# Mutating a helical minibinder against a gamma-glutamylcyclotransferase family protein

The starting design was an 81-residue minibinder that laid its second and fourth helices against a gamma-glutamylcyclotransferase family protein from Verrucomicrobiales.

Target: MSEIRHRVFVYGTLRSGGSNHHRMAGAVLVAPASVRGRLYRIDWYPGVVLDAESDAVVGEVYDVDGSMLAALDEYEGSEYRRVEATAALEDGNHVAALIWEWRLEVDEARRIESGDWLEAMPSQRSRSRKTSGGEDPRPPISGFAG

Starting design: MSEELREWYKKRFFEIIFDPPLNPKEVFRKIKEKSLNVSDEEIEELIDILDEFIEDAPEGSKDIAFALLEFYEEILEKRNQ

In silico complex, binder last:
Amino acid sequence: MSEIRHRVFVYGTLRSGGSNHHRMAGAVLVAPASVRGRLYRIDWYPGVVLDAESDAVVGEVYDVDGSMLAALDEYEGSEYRRVEATAALEDGNHVAALIWEWRLEVDEARRIESGDWLEAMPSQRSRSRKTSGGEDPRPPISGFAG
Amino acid sequence: MSEELREWYKKRFFEIIFDPPLNPKEVFRKIKEKSLNVSDEEIEELIDILDEFIEDAPEGSKDIAFALLEFYEEILEKRNQ
């Protein structure tokens, strides 16, 4: 009945269609949304640096309980910090939501200018259909982040 | 590469692809750190091992597996500059 609920904004592997979306099982999707910031490819996962002067980073707002919030903290790990941001919902409303902001250095060459992680990282199903000895099924992701 | 080292990598690759922990980024980082000083021939063996695992990888782990392949391919590329 009474429990603490948290709004969270997810922008990467936890999104609908993301590789780790199963970790959101039991969460209630509130709406597609965006935050202002800069999106970077860190590795097989992205990171955001919040910046009110930047373009939109695409994501989703969910409603989660305290136990799920703790599990998401563990999934994201120490290279992120959980902070509050303003999310713009698809309907034009703004809500406060928690976001895991990248806290380490970023590589500007890895900026995802579209602000959309899932657009930048094609589906694994699509890549599986492109396999051949002379063709790389996945473009190289240059560099790596620590 | 030694049999002990090969088994270490096989165990770690299996873990992050088929039985990932709550924080798979930590395991991923440990693999990369372990791999910084392996020889080119050892990297080629690791790529072969990864290719076998990727065939059966769950959809949710393919991004991790491809990221490891890219990491190893990039090491070889930088050494060949």
């Amino acid at each position: 009945m009474s429990e603490i609920r948290h709004r969270v904004f997810v922008y990467g592997t936890l999104r609908s269609g993301g590789s780790n979306h199963h970790r959101m099982a039991g969460a209630v999707l509130v709406a597609p949304a965006s935050v202002r910031g800069r999106l970077y490819r860190i590795d097989w996962y992205p990171g955001v640096v919040l910046d009110a002067e930047s373009d939109a980073v695409v994501g989703e707002v969910y409603d989660v309980d305290g136990s799920m919030l703790a599990a998401l903290d563990e999934y994201e790990g120490s290279e992120y910090r959980r902070v509050e941001a303003t999310a713009a919902l698809e309907d034009g409303n703004h809500v406060a939501a928690l976001i895991w902001e990248w806290r380490l250095e970023v590589d500007e060459a890895r900026r995802i200018e579209s602000g959309d992680w899932l657009e930048a990282m094609p589906s694994q199903r699509s890549r599986s259909r492109k396999t051949s000895g002379g063709e790389d099924p996945r473009p190289p992701i240059s560099g790596f982040a620590g | 590469m030694s049999e002990e080292l090969r088994e270490w990598y096989k165990k770690r690759f299996f873990e992050i692809i088929f039985d990932p922990p709550l924080n798979p980024k930590e395991v991923f980082r440990k693999i990369k750190e372990k791999s910084l000083n392996v020889s080119d021939e050892e990297i080629e063996e690791l790529i072969d091992i990864l290719d076998e695992f990727i065939e059966d990888a769950p959809e949710g782990s393919k991004d991790i597996a491809f990221a490891l392949l890219e990491f190893y391919e990039e090491i070889l590329e930088k050494r060949n500059q």

The binder's Pro24, Lys25 and Phe28 (helix 2) and Asp63, Ile64 and Ala67 (helix 4) gathered around Trp44, on a target loop. Binder Lys25 and Lys32 formed salt bridges with target Glu76 and Asp43, respectively, while the binder loop before helix 2 made backbone hydrogen bonds to target Arg23. All structures and outcomes came from a structure prediction model, with nothing measured in the lab.

## Trial 1: Glu59 to Met and Asp63 to Phe

The pair made binding far less likely, by the model, and the start remained the incumbent. In helix 4, Glu59 had no stable partner, but Asp63 had hydrogen-bonded to target Ser19 and rested against target Trp44. Phenylalanine cannot make that bond, a plausible cause, although the mutant could not be placed reliably and neither mutation was tested alone.

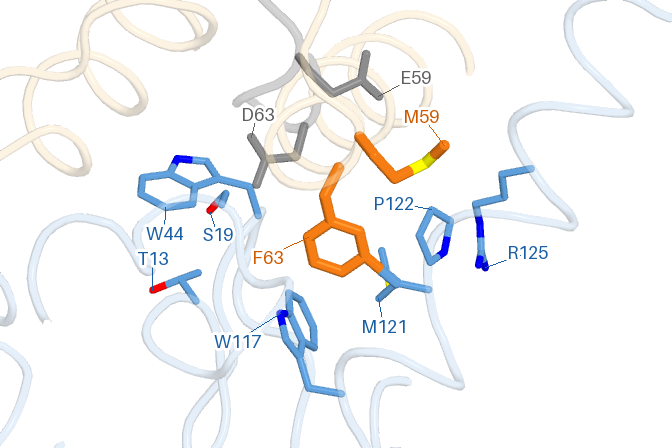
Asp63 to Phe and Glu59 to Met, with old side chains gray, new ones orange and target residues, including Ser19 and Trp44, blue. These views use one predicted model apiece and draw its polar contacts as dashes; the text follows the consensus of the predictions, so the two can differ.

## Trial 2: Phe28 to Tyr

This mutant was more likely to bind, by the model, and became the incumbent. Tyrosine kept the ring's packing against target Asp43 and Trp44 and added a hydrogen bond to Asp43. A hydroxyl suits a ring lying beside a carboxylate, which probably explains the gain, though the binder also shifted and its Arg29 found a salt bridge with target Glu79.

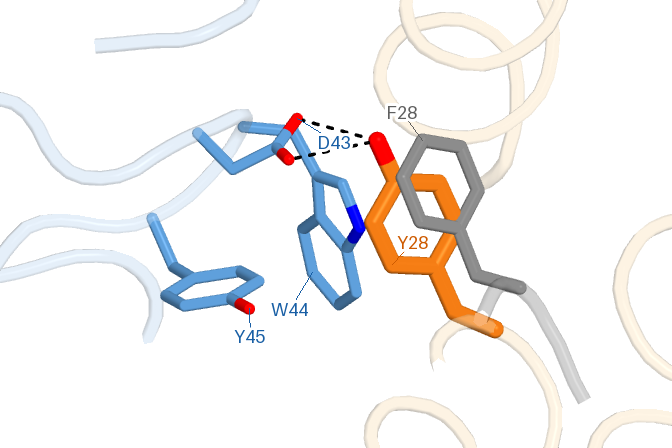
Phe28 to Tyr beside target Asp43, Trp44 and Tyr45.

## Trial 3: Ile47 to Val

The model found binding about as likely as before, so isoleucine stayed. Either side chain at this helix 3 position only grazed target Arg138, leaving little interface to lose with one methyl group.

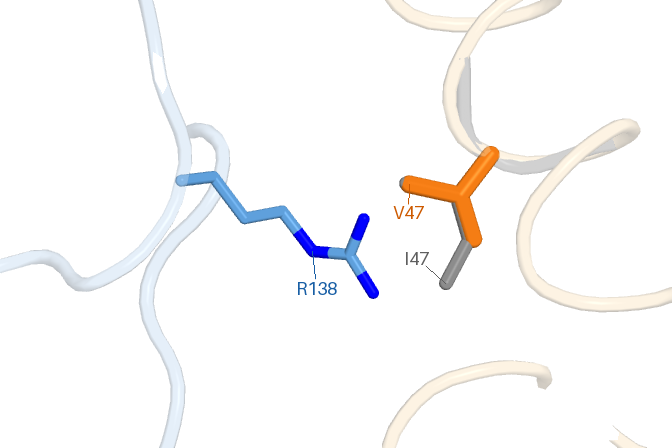
Ile47 to Val near target Arg138, with the old binder overlaid on the new pose.

## Trial 4: Pro21 to Thr

Binding became far less likely in the prediction. The proline's backbone had hydrogen-bonded to target Arg23, whereas threonine held no lasting contact. The binder moved, its Leu22 and Asn23 leaving target Glu74 and its Asp63 leaving target Trp44. Proline's restricted backbone may have kept this loop in shape for docking.

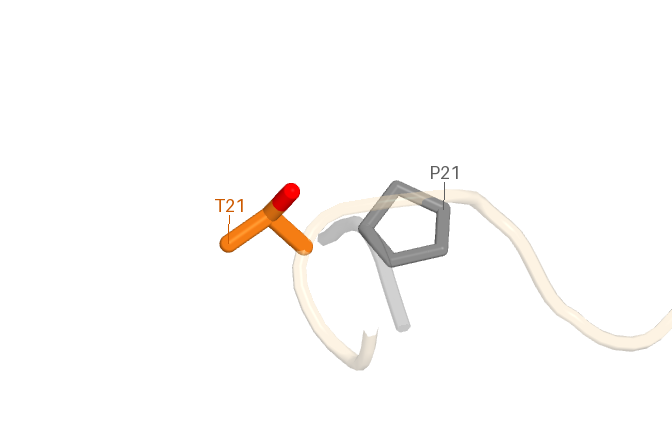
Pro21 to Thr, with no target residue near enough to draw.

## Trial 5: Arg29 to Ala and Glu73 to Asp

Together these left the design less likely to bind, by the model. Alanine gave up helix 2's salt bridge to target Glu79, and the shorter acid in helix 4 paired with target Arg127 instead of Arg138. Either change, or the accompanying shift in pose, could have been responsible.

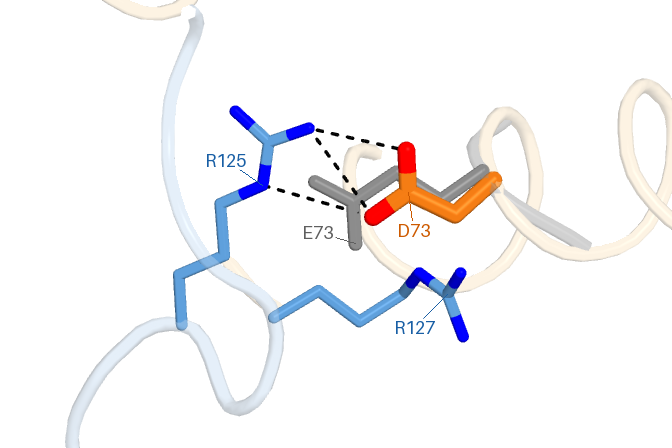
Glu73 to Asp near target Arg125 and Arg127, with the old binder overlaid on the new pose.

## Trial 6: Leu22 to Trp

The model judged this mutant less likely to bind. Leucine had lain against target Glu74 and shared a backbone hydrogen bond with target Tyr75. Tryptophan merely brushed target Arg23 and Glu74, and the binder's Pro21 lost its bond to Arg23. The indole was probably too bulky for the loop to sit close.

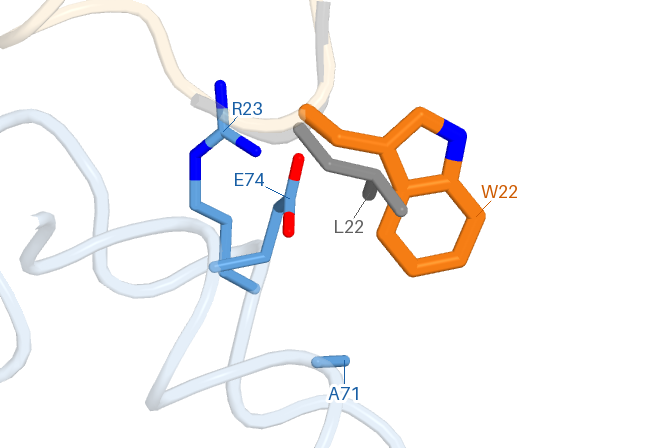
Leu22 to Trp with target Arg23, Ala71 and Glu74.

## Trial 7: Asp63 to His and Phe66 to Trp

This helix 4 pair lowered the predicted likelihood of binding. Histidine preserved the hydrogen bond to target Ser19 and the packing against Trp44. Tryptophan settled against target Gln124 and Arg125, where phenylalanine had only skimmed Arg129. These contacts do not explain the decline.

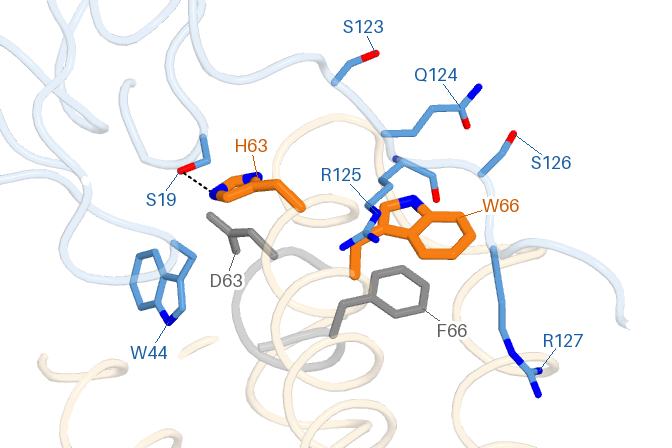
Asp63 to His and Phe66 to Trp with target Ser19, Trp44, Gln124 and Arg125.

## Trial 8: Arg29 to Gly

By the model, the mutant was about as likely to bind as the incumbent, which was retained. Glycine removed the salt bridge to target Glu79, so that bridge appeared dispensable, as exposed ion pairs often are. Its loss alone therefore seems a poor explanation for trial 5.

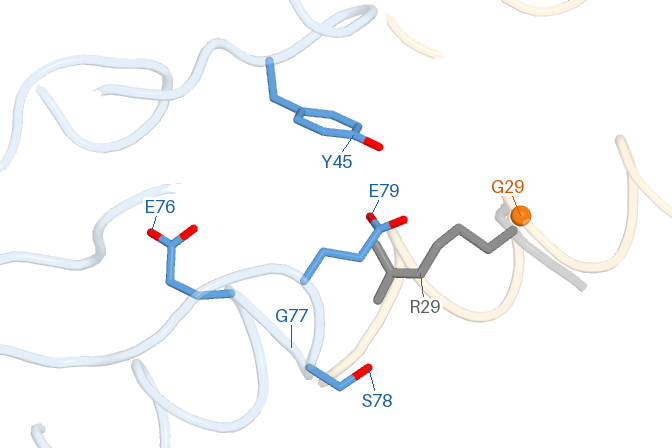
Arg29 to Gly near target Glu76, Ser78 and Glu79.

## Trial 9: Glu26 to Lys

Reversing this charge left the predicted chance of binding much the same, and it was not kept. Glutamate had scarcely reached target Ser78, and lysine found no regular partner. The binder's Lys25 traded its salt bridge with target Glu76 for a hydrogen bond to the backbone of target Tyr75, which binder Asn23 now also touched. These changes may have balanced out.

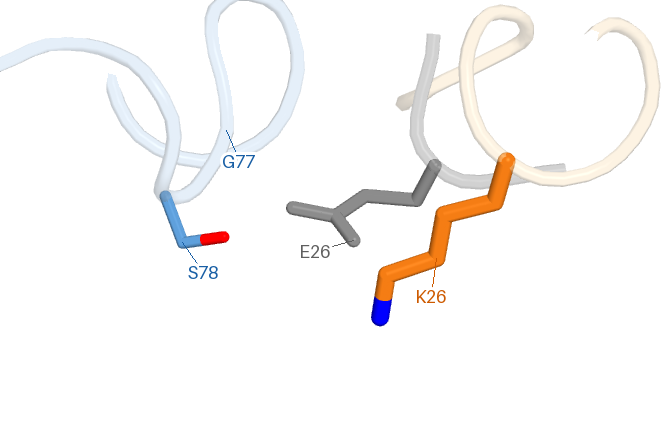
Glu26 to Lys near target Gly77 and Ser78.

## Trial 10: Lys25 to Arg and Tyr28 to Arg

The double mutant was far less likely to bind, by the model, and had no dependable docked position. Lys25 had lain along target Trp44 and Tyr45 while pairing with Glu76, and Tyr28 had engaged target Asp43 and Trp44. Arginines suit the local charge, so a poor fit in shape or the lost aromatic ring seems likelier, though the two mutations cannot be separated.

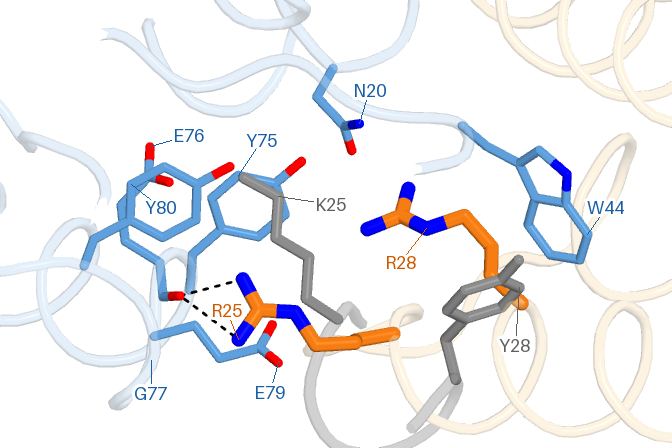
Lys25 to Arg and Tyr28 to Arg with target Trp44, Tyr75 and Glu76.

## Trial 11: Phe66 to Asp and Leu69 to Phe

Binding was predicted to be about equally likely, and the incumbent stood. Position 66 made only glancing contacts either way. Leu69 had leaned on target Arg138, whereas phenylalanine just reached target Ser128. Packing against this C-terminal stretch of the target seemed to matter little.

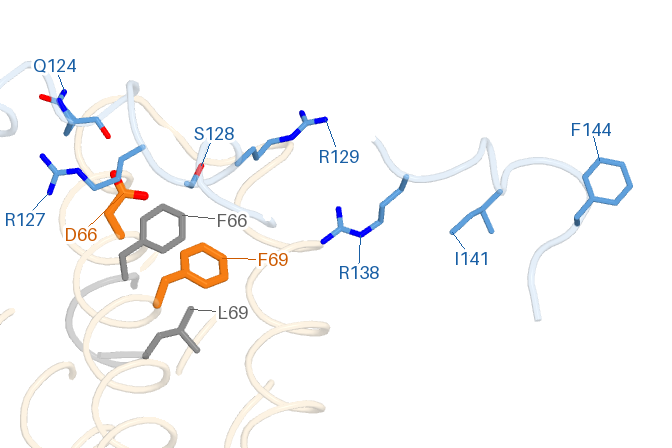
Phe66 to Asp and Leu69 to Phe with target Gln124, Arg127, Ser128 and Arg138.

## Trial 12: Pro24 to Ile and Glu55 to Pro

With both mutations the design was far more likely to bind, by the model, and it became the incumbent. Isoleucine sat against target Tyr75 as proline had, and position 55 in helix 3 had no persistent contact before or after. The pose shifted, and binder Arg29 lost its bridge to target Glu79.

The contacts do not account for so large a gain. A branched hydrophobic side chain might fit the tyrosine ring better, or the new proline might reshape helix 3, but neither mutation was isolated.

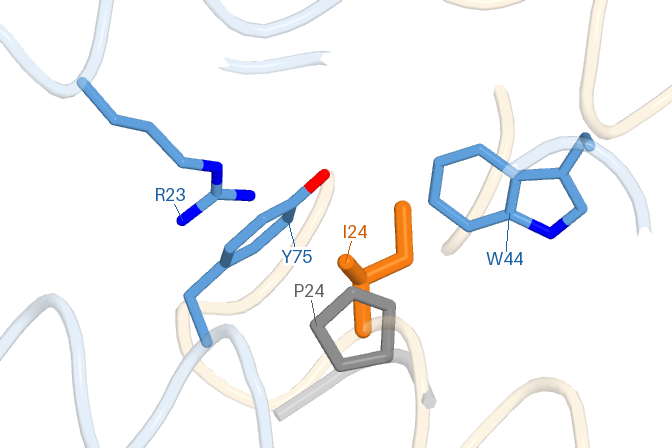
Pro24 to Ile with target Arg23, Trp44 and Tyr75.

## Trial 13: Lys62 to Tyr

The modelled likelihood of binding hardly moved, so lysine stayed. Tyrosine gave this previously unengaged helix 4 position a contact with target Gln124, but binder Asn23 came away from target Glu74, perhaps cancelling any benefit.

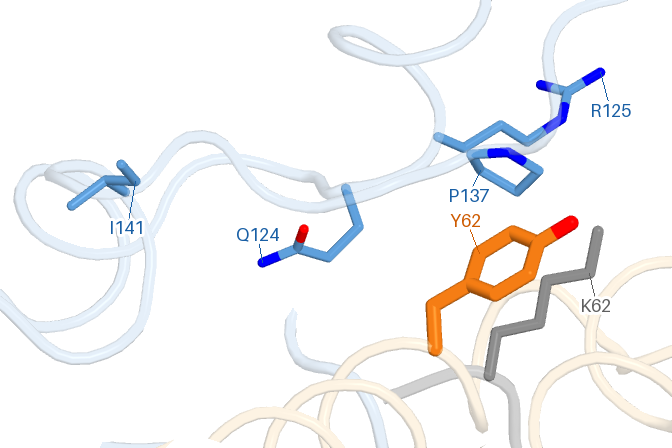
Lys62 to Tyr near target Gln124 and Arg125.

## Trial 14: Asp56 to Tyr

This mutant was about as likely to bind, by the model, and was set aside. Unlike aspartate, tyrosine reached from helix 3 to graze the target's tail around Pro137 and Arg138. Binder Leu69 and Glu73 also picked up target Arg127. Again, extra C-terminal contacts brought no evident benefit.

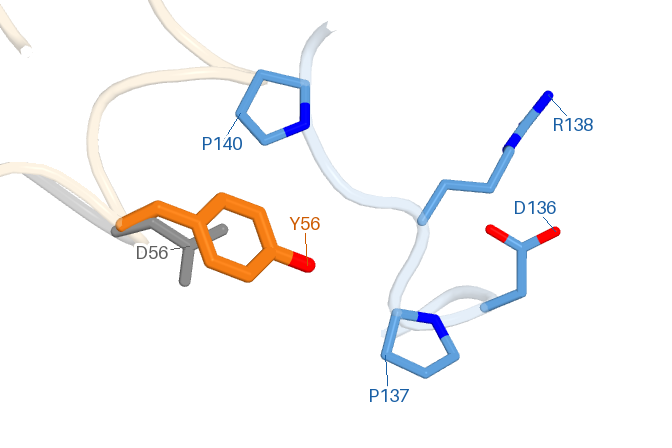
Asp56 to Tyr near target Asp136, Pro137, Arg138 and Pro140, with the old binder overlaid on the new pose.

## Trial 15: Tyr28 to Phe and Asp51 to Pro

The model rated binding far less likely. Phenylalanine still lay against target Asp43 and Trp44 but lost the hydrogen bond to Asp43 and the contact with Tyr45, consistent with trial 2. Asp51 had only brushed target Arg127, yet a proline there could distort helix 3, so the missing hydroxyl cannot take all the blame.

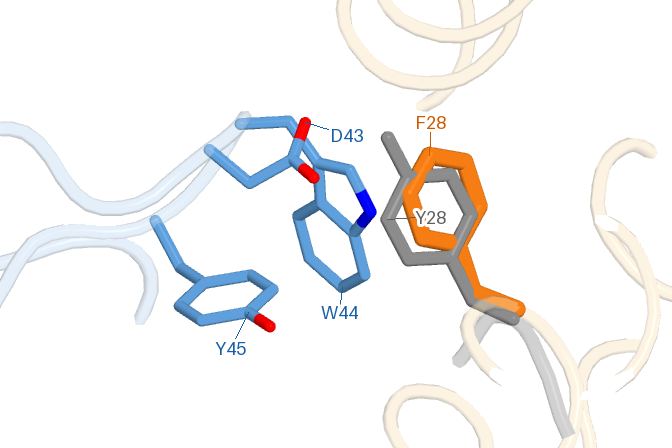
Tyr28 to Phe beside target Asp43, Trp44 and Tyr45.

## Trial 16: Phe66 to Asp

On its own, this mutation left binding about as likely in the model, and it was not carried forward. The ring had rested on target Arg125, while aspartate made no stable contact despite its complementary charge. As in trial 11, the ring seemed unnecessary.

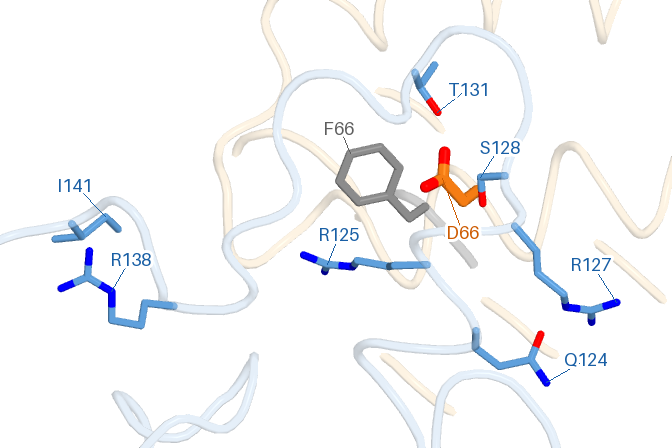
Phe66 to Asp near target Gln124, Arg125 and Arg127.

## Trial 17: Leu22 to Glu and Glu77 to Asp

These made the design less likely to bind, by the model. Glu22 still touched target Glu74, but now set one negative charge beside another. Binder position 77 had no regular target contact in either form, so repulsion at the loop is the likelier cause, though it was not tested separately.

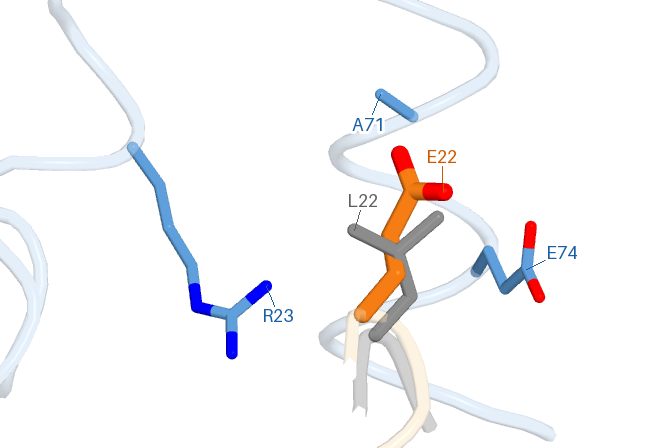
Leu22 to Glu with target Arg23, Ala71 and Glu74.

## Trial 18: Lys25 to Gly

Predicted binding became far less likely, and the model could not settle on a placement. Lysine had run its chain along target Trp44, Tyr45 and Tyr75 and ended in a salt bridge with Glu76. Glycine offers neither packing nor charge and tends to destabilize helices, all of which may have contributed.

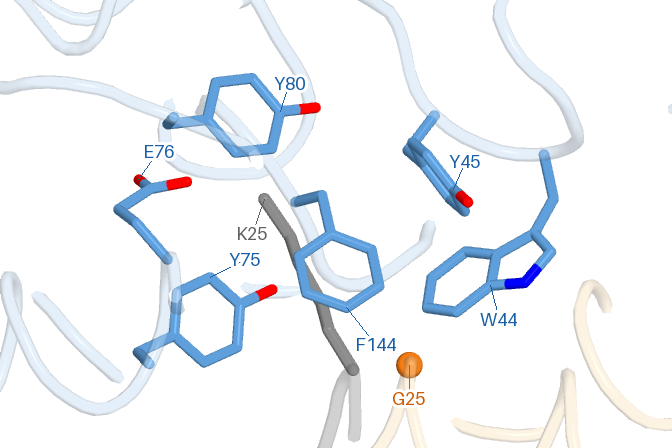
Lys25 to Gly with target Trp44, Tyr45, Tyr75 and Glu76.

## The final design

The best design came from trial 12 and carried Phe28 to Tyr, Pro24 to Ile and Glu55 to Pro. By the model, it was far more likely to bind than the start, and its interface was predicted with confidence.

Final design: MSEELREWYKKRFFEIIFDPPLNIKEVYRKIKEKSLNVSDEEIEELIDILDEFIPDAPEGSKDIAFALLEFYEEILEKRNQ

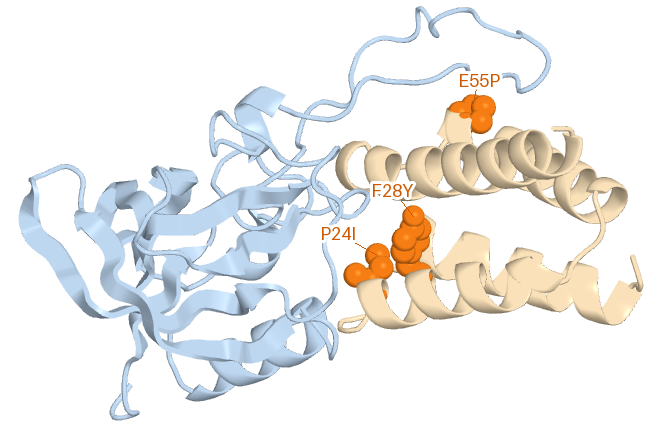
The final complex, with the target pale blue, the binder pale orange and the side chains that differ from the start as orange spheres.

## What this target wants from a binder

The predictions favored a binder built around the target's Trp44, Tyr45 and Tyr75 and the acids beside them. On helix 2, that meant lysine at 25, packing among the rings and reaching target Glu76, and tyrosine at 28, offering both a ring and a hydroxyl for target Asp43. Isoleucine at 24 was favored together with proline at 55. The binder's Asp63 was best left alone, though it was only changed in pairs, and its Lys32, Ile64 and Ala67 held their contacts but went untested.

In the binder's loop, the predictions favored proline at 21 and a moderately sized, uncharged leucine at 22. They argued against bulk or negative charge beside target Glu74, against removing the side chain of binder Lys25, and against paired arginines at 25 and 28. Contacts with target Glu79 or the target's C-terminal stretch offered little predicted return.